# A minibinder for a Flavobacterium IPExxxVDY family protein

The starting design was an 82-residue minibinder that laid its second helix and the edge of its sheet against an IPExxxVDY family protein from Flavobacterium.

Target sequence: MAIHKLHINDFISSDYELIAINSNWDDYRLAFFLNKTLDLKLFRDYDIELQTTNGKNLFSHFYFDDYKHDLSWHLISNKSEAAIKKQNNGLFSYLETVGYFLPEIKNADFILKIENTDSHFNCNKTIQEIEKIQGVITLFKIEQTKLKSKNNLIF

Starting binder: MIEKILERLAEIVKEYDDTDDIVEKIFDELEEGGFEVEGARMREEDEGILEFYIKDEDDGYEYYIYVNIKNKKVKAERKKAR

Predicted complex (target, then binder):
């Protein structure tokens, strides 16, 4: 029984790193500078669809299969907005219909997921390189063991 | 209009020396000019050429903009219908 559960968890668990990035830049601008700084070729892929409490949400997704280093890179917008403004007799009002890709980290603007990392992958070096990007306000490594929404990372 | 934005981008390329500054200013100018950026890259075979794929939010026309940082020239191509 215990061995079977550990085997299932190992099989479900994938080796990846997560970095939260805060930036006022839009996704295309951030992707451009990530590509330049990290020598990546992130490109706009199909949006990631999740069912949230606000209904169906689409999150922008950039993807790069780095087959030379045997890594996969994903840049994901953490916020999805359905309705931002509602004009009410000449006045604007805002409806809060924001869905989150990772709801535990609502202050993150973007999630950078790096798949197929092993013990030799230097996540701290990657963080140090991203810190050099002028539009990056702050960033931090996300400890995936603390996420309740891990299933959102399977796409 | 696309012609007005091309003039502004040409000014930016002449005014700034640093590539990162140029790219940031181009993004700012496109957004303020009513264009949505739907692609941006630096051409690998020629590091002096920036490519932007944009959509005019007013009329929906789509363009490729090419910015040559080395010779400081800017041009646009309207995307052909498919």
């Amino acid at each position: 029984m215990a061995i079977h559960k550990l085997h299932i968890n190992d099989f479900i668990s994938s080796d990846y790193e997560l970095i939260a990035i805060n930036s006022n830049w839009d996704d295309y601008r951030l992707a451009f500078f990530l590509n330049k700084t990290l020598d990546l070729k992130l490109f706009r892929d199909y949006d990631i669809e999740l069912q949230t409490t606000n209904g169906k949400n689409l999150f922008s997704h950039f993807y790069f299969d780095d087959y030379k280093h045997d890594l996969s890179w994903h840049l994901i917008s953490n916020k999805s907005e359905a309705a931002i403004k509602k004009q009410n007799n000449g006045l604007f009002s805002y409806l809060e219909t924001v869905g989150y890709f990772l709801p535990e980290i609502k202050n993150a603007d973007f999630i950078l997921k790096i798949e197929n990392t092993d013990s030799h992958f230097n996540c701290n070096k990657t963080i140090q390189e991203i810190e050099k990007i002028q539009g990056v306000i702050t960033l931090f490594k996300i400890e995936q063991t603390k996420l309740k929404s891990k299933n959102n990372l399977i796409f | 209009m696309i012609e007005k934005i091309l003039e502004r981008l040409a000014e930016i390329v002449k005014e700034y020396d640093d590539t990162d500054d140029i790219v940031e200013k181009i993004f700012d100018e496109l957004e303020e000019g009513g264009f949505e950026v739907e692609g941006a890259r630096m051409r690998e075979e020629d590091e002096g050429i920036l490519e932007f794929y944009i959509k005019d939010e007013d009329d929906g026309y789509e363009y490729y903009i090419y910015v040559n940082i080395k010779n400081k020239k800017v041009k646009a191509e309207r995307k052909k219908a498919r």

All structures and binding effects here are model predictions, and experiments might show something different.

The binder's Val23, Glu24, Phe27 and Leu50 covered an aromatic patch formed by target Trp25, Tyr28, Phe32 and Phe33. Around it, binder Asp20 made a salt bridge with target Lys36, while Asp28 and Glu31 paired with target Arg29. Glu38, on the first strand, had a backbone hydrogen bond to target Tyr28.

Each mutant was built from, and compared with, the best design so far, called the parent.

## The strand edge and the flanks of the helix

The Glu38→Ser mutant seemingly had a higher predicted affinity than the starting design. Ser38 gave up the bond to target Tyr28, but packed against target Phe43 and made a backbone-to-backbone hydrogen bond with target Arg44. Binder Tyr53 also reached Phe43, and Met42 met target Lys36. The small side chain probably let the strand settle against the target's loop. This mutant became the parent.

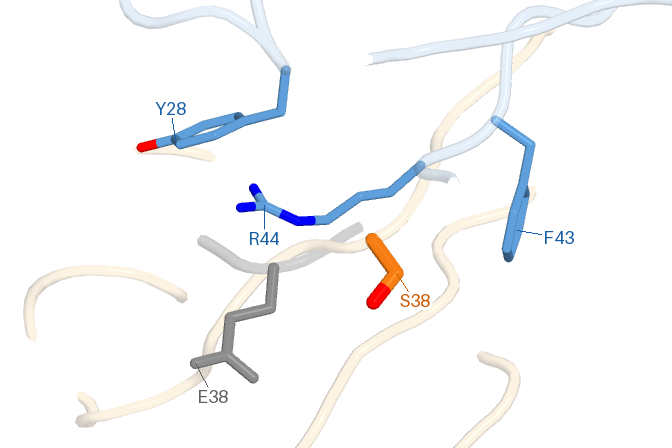
Glu38→Ser beside target Tyr28, Phe43 and Arg44, with the old side chain gray, the new one orange and target residues blue. Here and below, any dashes link polar atoms that lie close in one sampled model; the text goes by what most predictions agree on, which may be fewer bonds.

The sequence containing Ser38→Leu was predicted to bind more loosely. Leu38 reverted to the Tyr28 bond seen with glutamate, losing target Phe43 and Arg44, and binder Ala40 came off target Phe32. Both larger residues thus missed the arrangement that serine allowed, suggesting limited room.

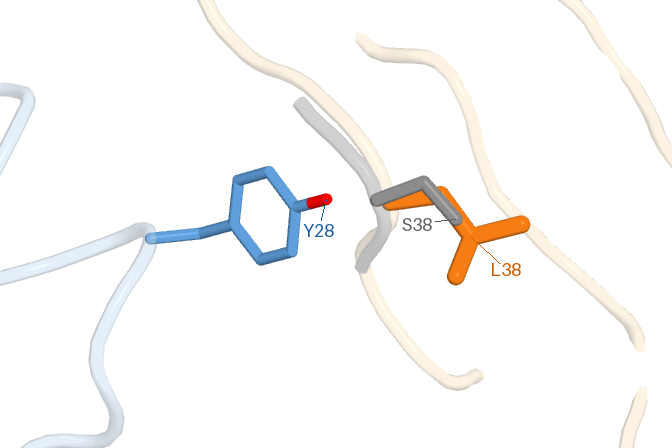
Ser38→Leu near target Tyr28, with the old binder laid onto the new pose.

The computed verdict on Asp20→Glu/Glu31→Trp was strongly detrimental. Glu20 still lay against target Phe33 but lost the salt bridge to target Lys36. Trp31 only grazed target Tyr28, whereas glutamate had hydrogen-bonded to it and paired with target Arg29. Charge pairs vanished at both ends of the helix, so neither mutation could be blamed alone.

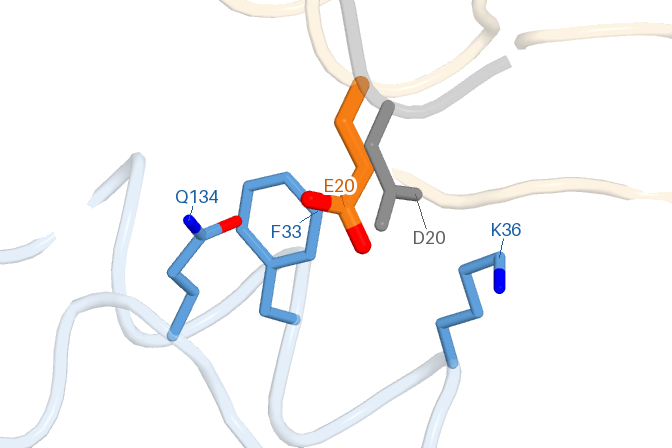
Asp20→Glu with target Phe33, Lys36 and Gln134.

For Glu36→Leu/Ser38→Leu, predicted affinity appeared lower than the parent's. Glu36 had merely brushed target Arg44, and Leu36 found no lasting partner. Leu38 again exchanged target Phe43 and Arg44 for the Tyr28 bond, which may have been enough to explain the decline.

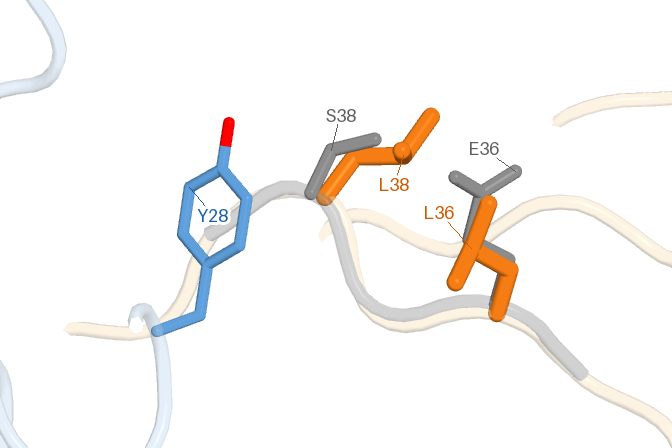
Glu36→Leu/Ser38→Leu with target Tyr28, the old binder overlaid on the new pose.

With Asp20→Ser, the binder was expected to hold the target far more loosely. Aspartate had rested on target Phe33 and paired with target Lys36; the mutant could not be placed reliably at all. Since the longer glutamate had also lost that salt bridge, both the charge and the reach of aspartate probably mattered.

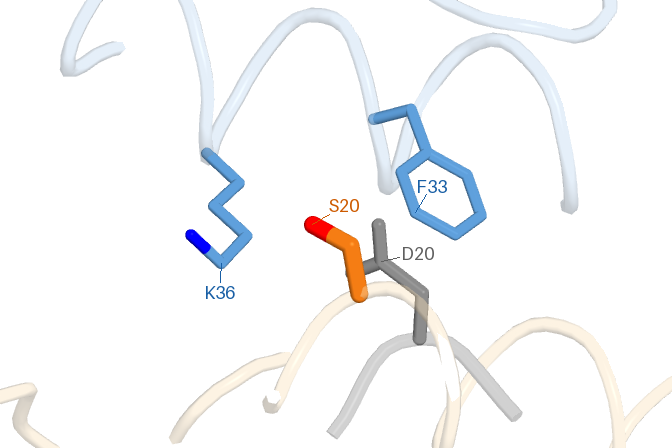
Asp20→Ser with target Phe33 and Lys36.

Val23→Ala/Glu36→Lys was judged detrimental to predicted binding. Ala23 still touched target Phe32 and Phe33, though with less nonpolar surface to offer, and Lys36 of the binder skimmed target Asp26 instead of Arg44. Binder Phe27 and Val37 both left target Tyr28, and Ser38 left Phe43. New contacts at the rim apparently did not compensate, but the two mutations' effects could not be separated.

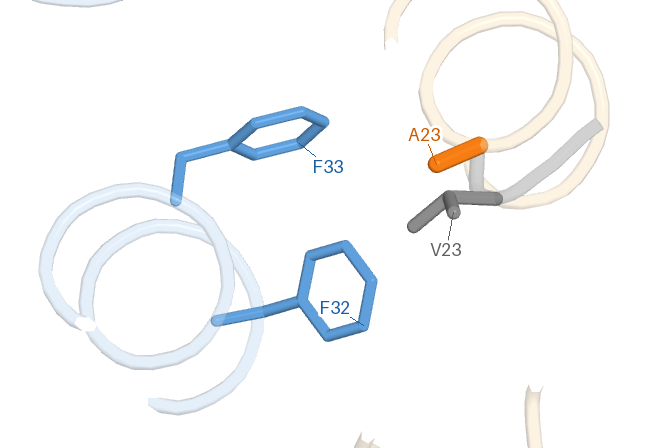
Val23→Ala against target Phe32 and Phe33.

## The first strand and its surroundings

Glu36→Lys/Glu44→Asp seemed to lower the modelled affinity greatly. Neither new residue touched the target consistently, and the glutamates had contributed little direct contact. Yet the binder shifted: Ser38 lost target Phe43 and Arg44, and Ala40 lost target Phe32. Local contacts did not explain why it moved.

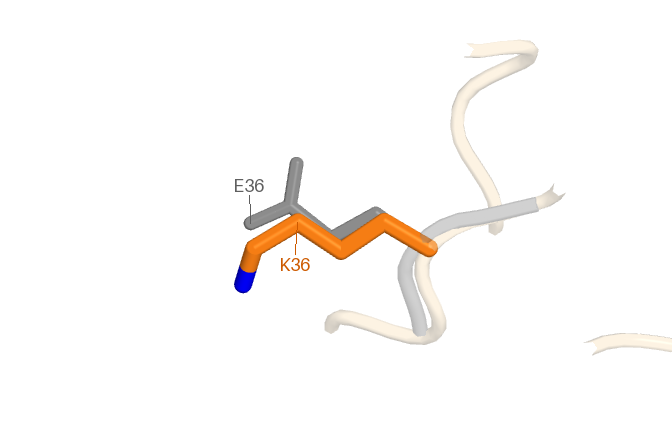
Glu36→Lys, with the old binder laid onto the new pose and no target residue close enough to draw.

The sequence carrying Val37→Ser/Glu44→Asp was predicted to bind much more weakly. Val37 had packed against target Tyr28, and the mutant had no dependable binding position. Serine offers little to an aromatic ring and favors strands less than valine does, but Asp44 could also have been responsible.

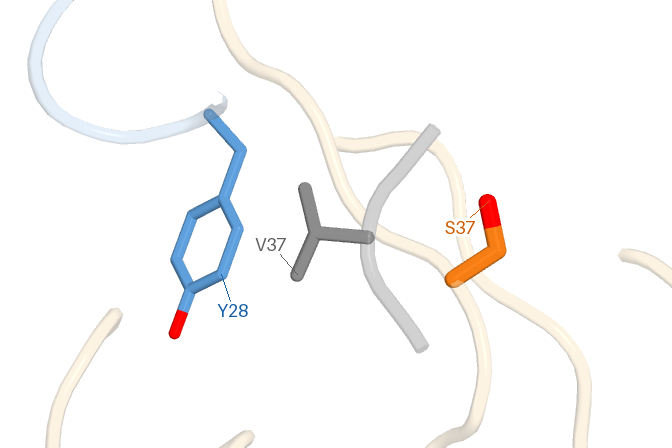
Val37→Ser near target Tyr28, with the mutant laid onto the parent's pose.

Arg41→Ser proved essentially inconsequential in the prediction. Arginine had sat near the like charge of target Lys41, whereas serine lightly touched target Phe32 and Asn35, and binder Met42 gained contact with Phe32. Removing an apparent repulsion brought no clear benefit, and the parent was kept.

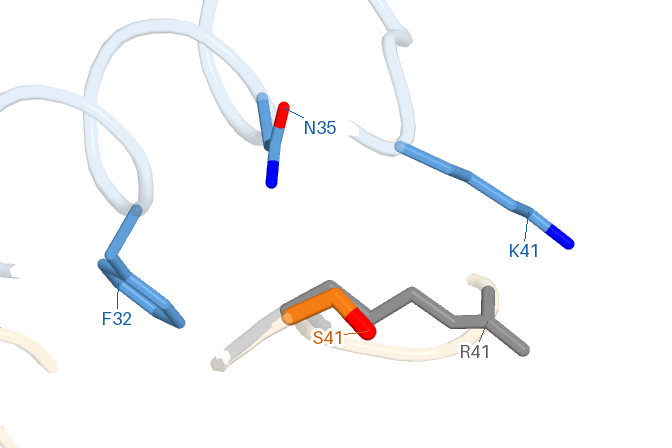
Arg41→Ser among target Phe32, Asn35 and Lys41.

## Around target Arg29 and the aromatic patch

The Asp28→Glu mutant's computed affinity fell below the parent's. The charge was unchanged, but Glu28 hardly reached target Arg29, where aspartate had formed a salt bridge. Binder Glu31 lost its own bridge to Arg29, and Val23 and Glu24 came off target Phe33. One extra methylene apparently disturbed contacts along the helix.

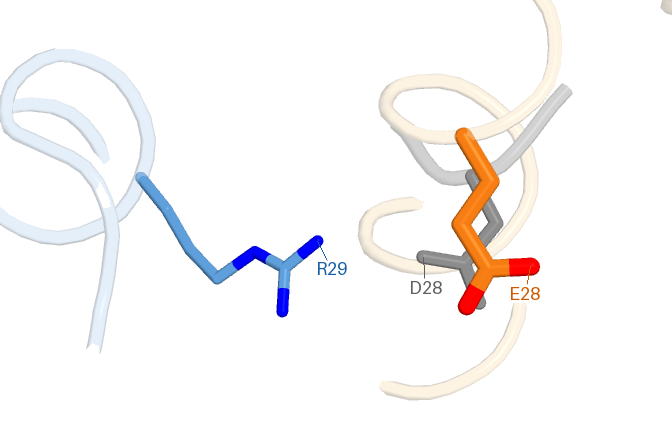
Asp28→Glu beside target Arg29.

The binder containing Val37→Glu/Glu44→Asp was modelled as binding far less tightly. A charged group replaced the valine that had rested on target Tyr28, and again no trustworthy pose emerged. All the mutants containing Asp44 had suffered large predicted losses, so the role of position 37 remained uncertain.

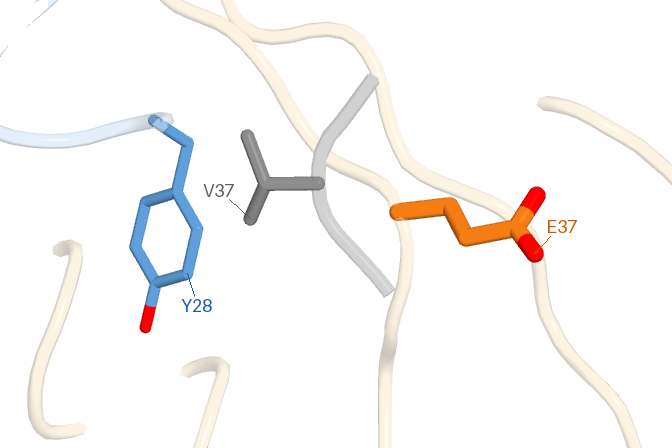
Val37→Glu near target Tyr28, with the mutant placed on the parent's pose.

The prediction for Ala40→Leu was severely unfavorable. Alanine had fitted against target Phe32 and made a backbone hydrogen bond to target Asn35. With leucine, the binder's position became uncertain. A backbone held so close to the target probably left no space for a larger side chain.

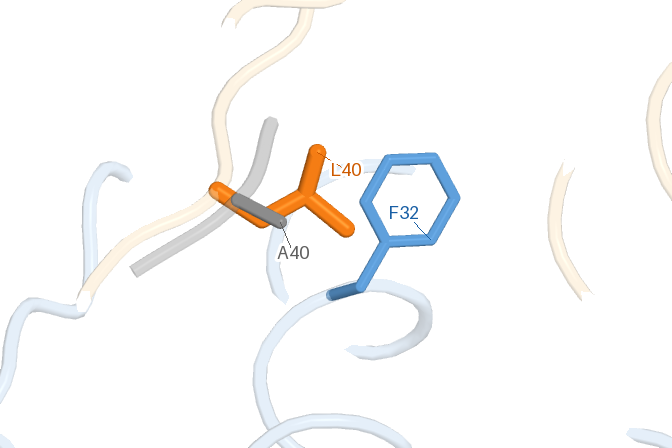
Ala40→Leu at target Phe32, with the mutant superimposed on the parent's pose.

Gly39→Phe apparently reduced the predicted affinity. Glycine had only skirted target Phe43 and Phe62, while the new ring packed against target Lys41 and Phe43. The added contact did not explain the loss; perhaps the strand needed glycine's conformational freedom.

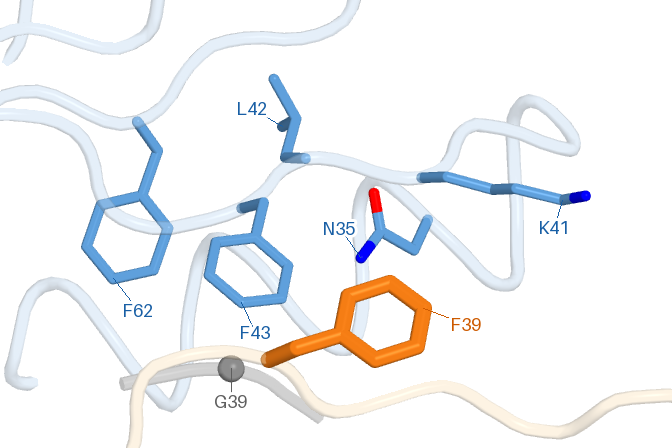
Gly39→Phe among target Asn35, Lys41, Leu42, Phe43 and Phe62.

The sequence containing Glu24→Met/Arg41→Ser was predicted to bind much more tightly. In the parent, Glu24 had packed only against target Phe33, whereas Met24 spanned target Trp25, Arg29 and Phe33. Ser41 hydrogen-bonded to target Lys41, Val37 gained a backbone hydrogen bond to target Arg44, and Met42 moved from target Lys36 to Phe32.

Because Arg41→Ser alone had been neutral, methionine was the likely source of the gain, although the two may have cooperated. Its flexible, nonpolar chain suits aromatic rings and avoids the cost of partly burying a carboxylate. This mutant became the parent.

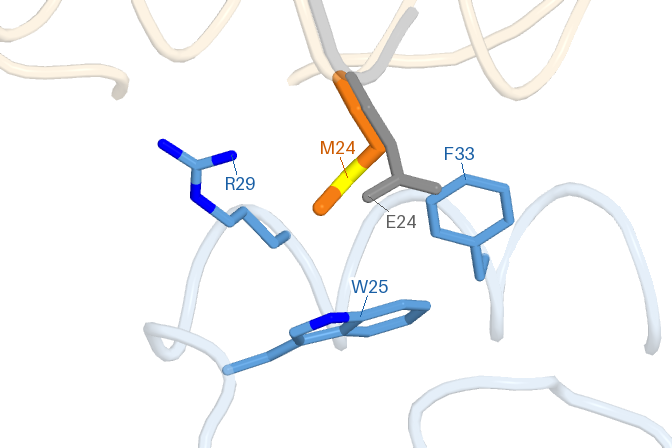
Glu24→Met against target Trp25, Arg29 and Phe33.

## The polar rim and the central contacts

Glu36→Gly made little difference to computed binding, and it was not carried forward. Glycine lost only a glancing contact with target Arg44, suggesting that the glutamate side chain had added little.

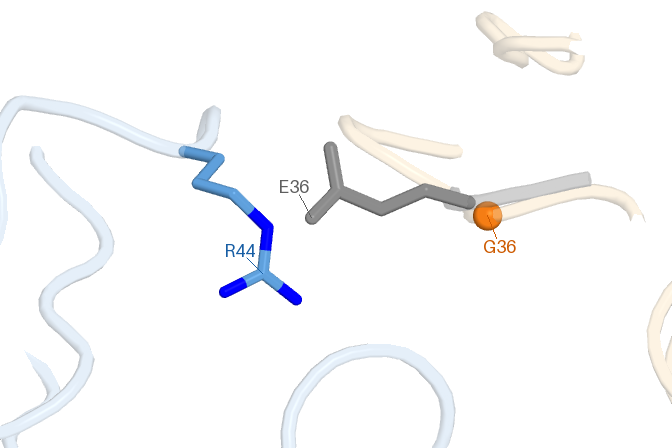
Glu36→Gly near target Arg44.

Asp28→Asn/Ser41→Asn seemingly matched the parent in predicted affinity. Asn28 replaced the salt bridge to target Arg29 with a hydrogen bond, and Asn41 bonded to target Asn35 instead of Lys41. Binder Glu36 gained a salt bridge to target Arg44, while Glu44 approached the like-charged target Asp39. Length may have mattered more than charge at position 28, though compensation was possible. The parent stayed.

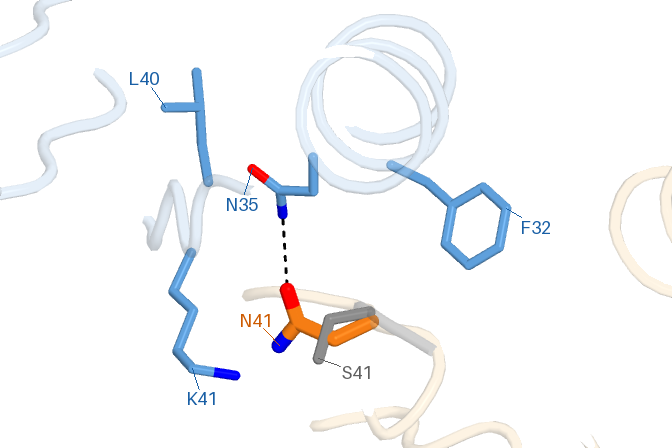
Ser41→Asn with target Phe32, Asn35, Leu40 and Lys41.

The sequence bearing Ser38→Asp/Ala40→Glu was expected to bind far more loosely. Asp38 lost the packing on target Phe43 and the backbone bond to target Arg44, which it now only brushed. Glu40 lost target Phe32 and Asn35, scarcely touching Phe43 instead. Binder Asp20 and Val23 also left target Phe33. Carboxylates probably suited these close quarters poorly, though their separate costs were unknown.

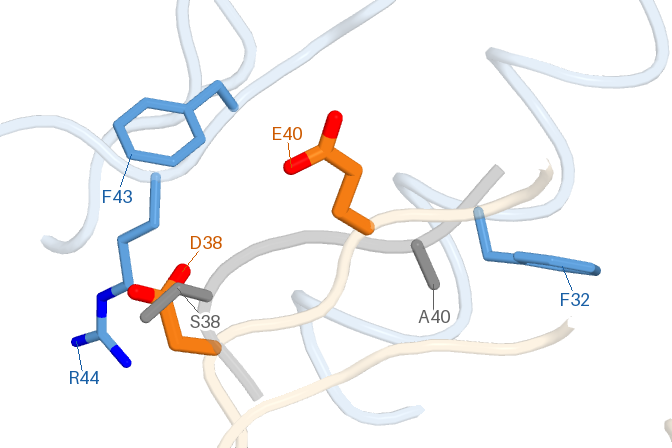
Ser38→Asp/Ala40→Glu with target Phe32, Phe43 and Arg44.

The modelled verdict on Phe27→His/Tyr64→Leu was highly detrimental. Phe27 had packed against target Tyr28, Arg29 and Phe32, but the smaller, more polar histidine kept only Tyr28. Binder Val23 lost target Phe33, and Met24 lost both Trp25 and Phe33. Neither residue at position 64 made steady target contact, which pointed toward His27, although Leu64 could have disturbed the binder's fold.

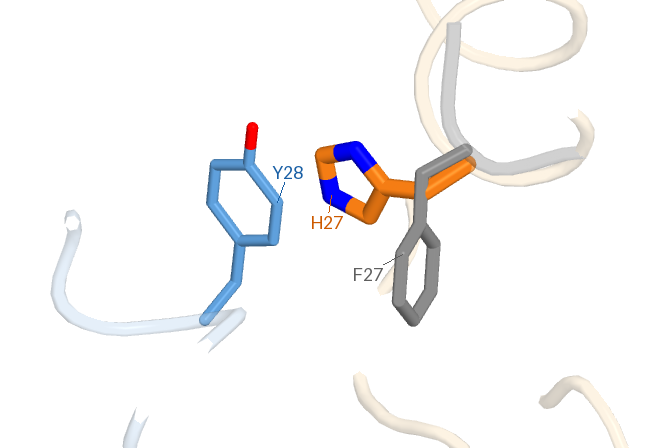
Phe27→His by target Tyr28, with the old binder laid onto the new pose.

## The interface as a whole

The best design overall carried Glu24→Met/Glu38→Ser/Arg41→Ser. It was predicted to bind far better than the starting design, with a confidently modelled interface.

Final binder: MIEKILERLAEIVKEYDDTDDIVMKIFDELEEGGFEVSGASMREEDEGILEFYIKDEDDGYEYYIYVNIKNKKVKAERKKAR

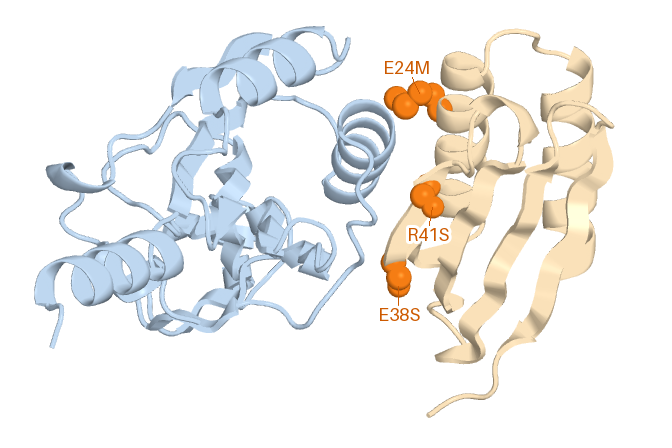
The final complex, with the target pale blue, the binder pale orange and side chains that differ from the start as orange spheres.

The predictions favored a nonpolar center over the target's aromatic patch, formed by binder Val23, Met24 and Phe27 and supported by Val37, Met42 and Leu50. At the rim, they favored Asp20 facing target Lys36, and a short aspartate, or possibly asparagine, at position 28 joining Glu31 at target Arg29.

Along the first strand, they favored small residues: Ser38, Gly39 and Ala40, which appeared to allow close packing on target Phe32 and Phe43 and backbone bonds to target Asn35 and Arg44. Position 41 accepted several polar residues, and position 36 tolerated glycine.

The changes to avoid were added bulk at positions 38 to 40, serine at 20 and glutamate at 28. Evidence from paired mutations also argued, less directly, against acids at 38 and 40, smaller or more polar residues at 23, 27 and 37, replacing Glu31 with tryptophan, and introducing Glu20, Lys36 or Asp44 into the binder.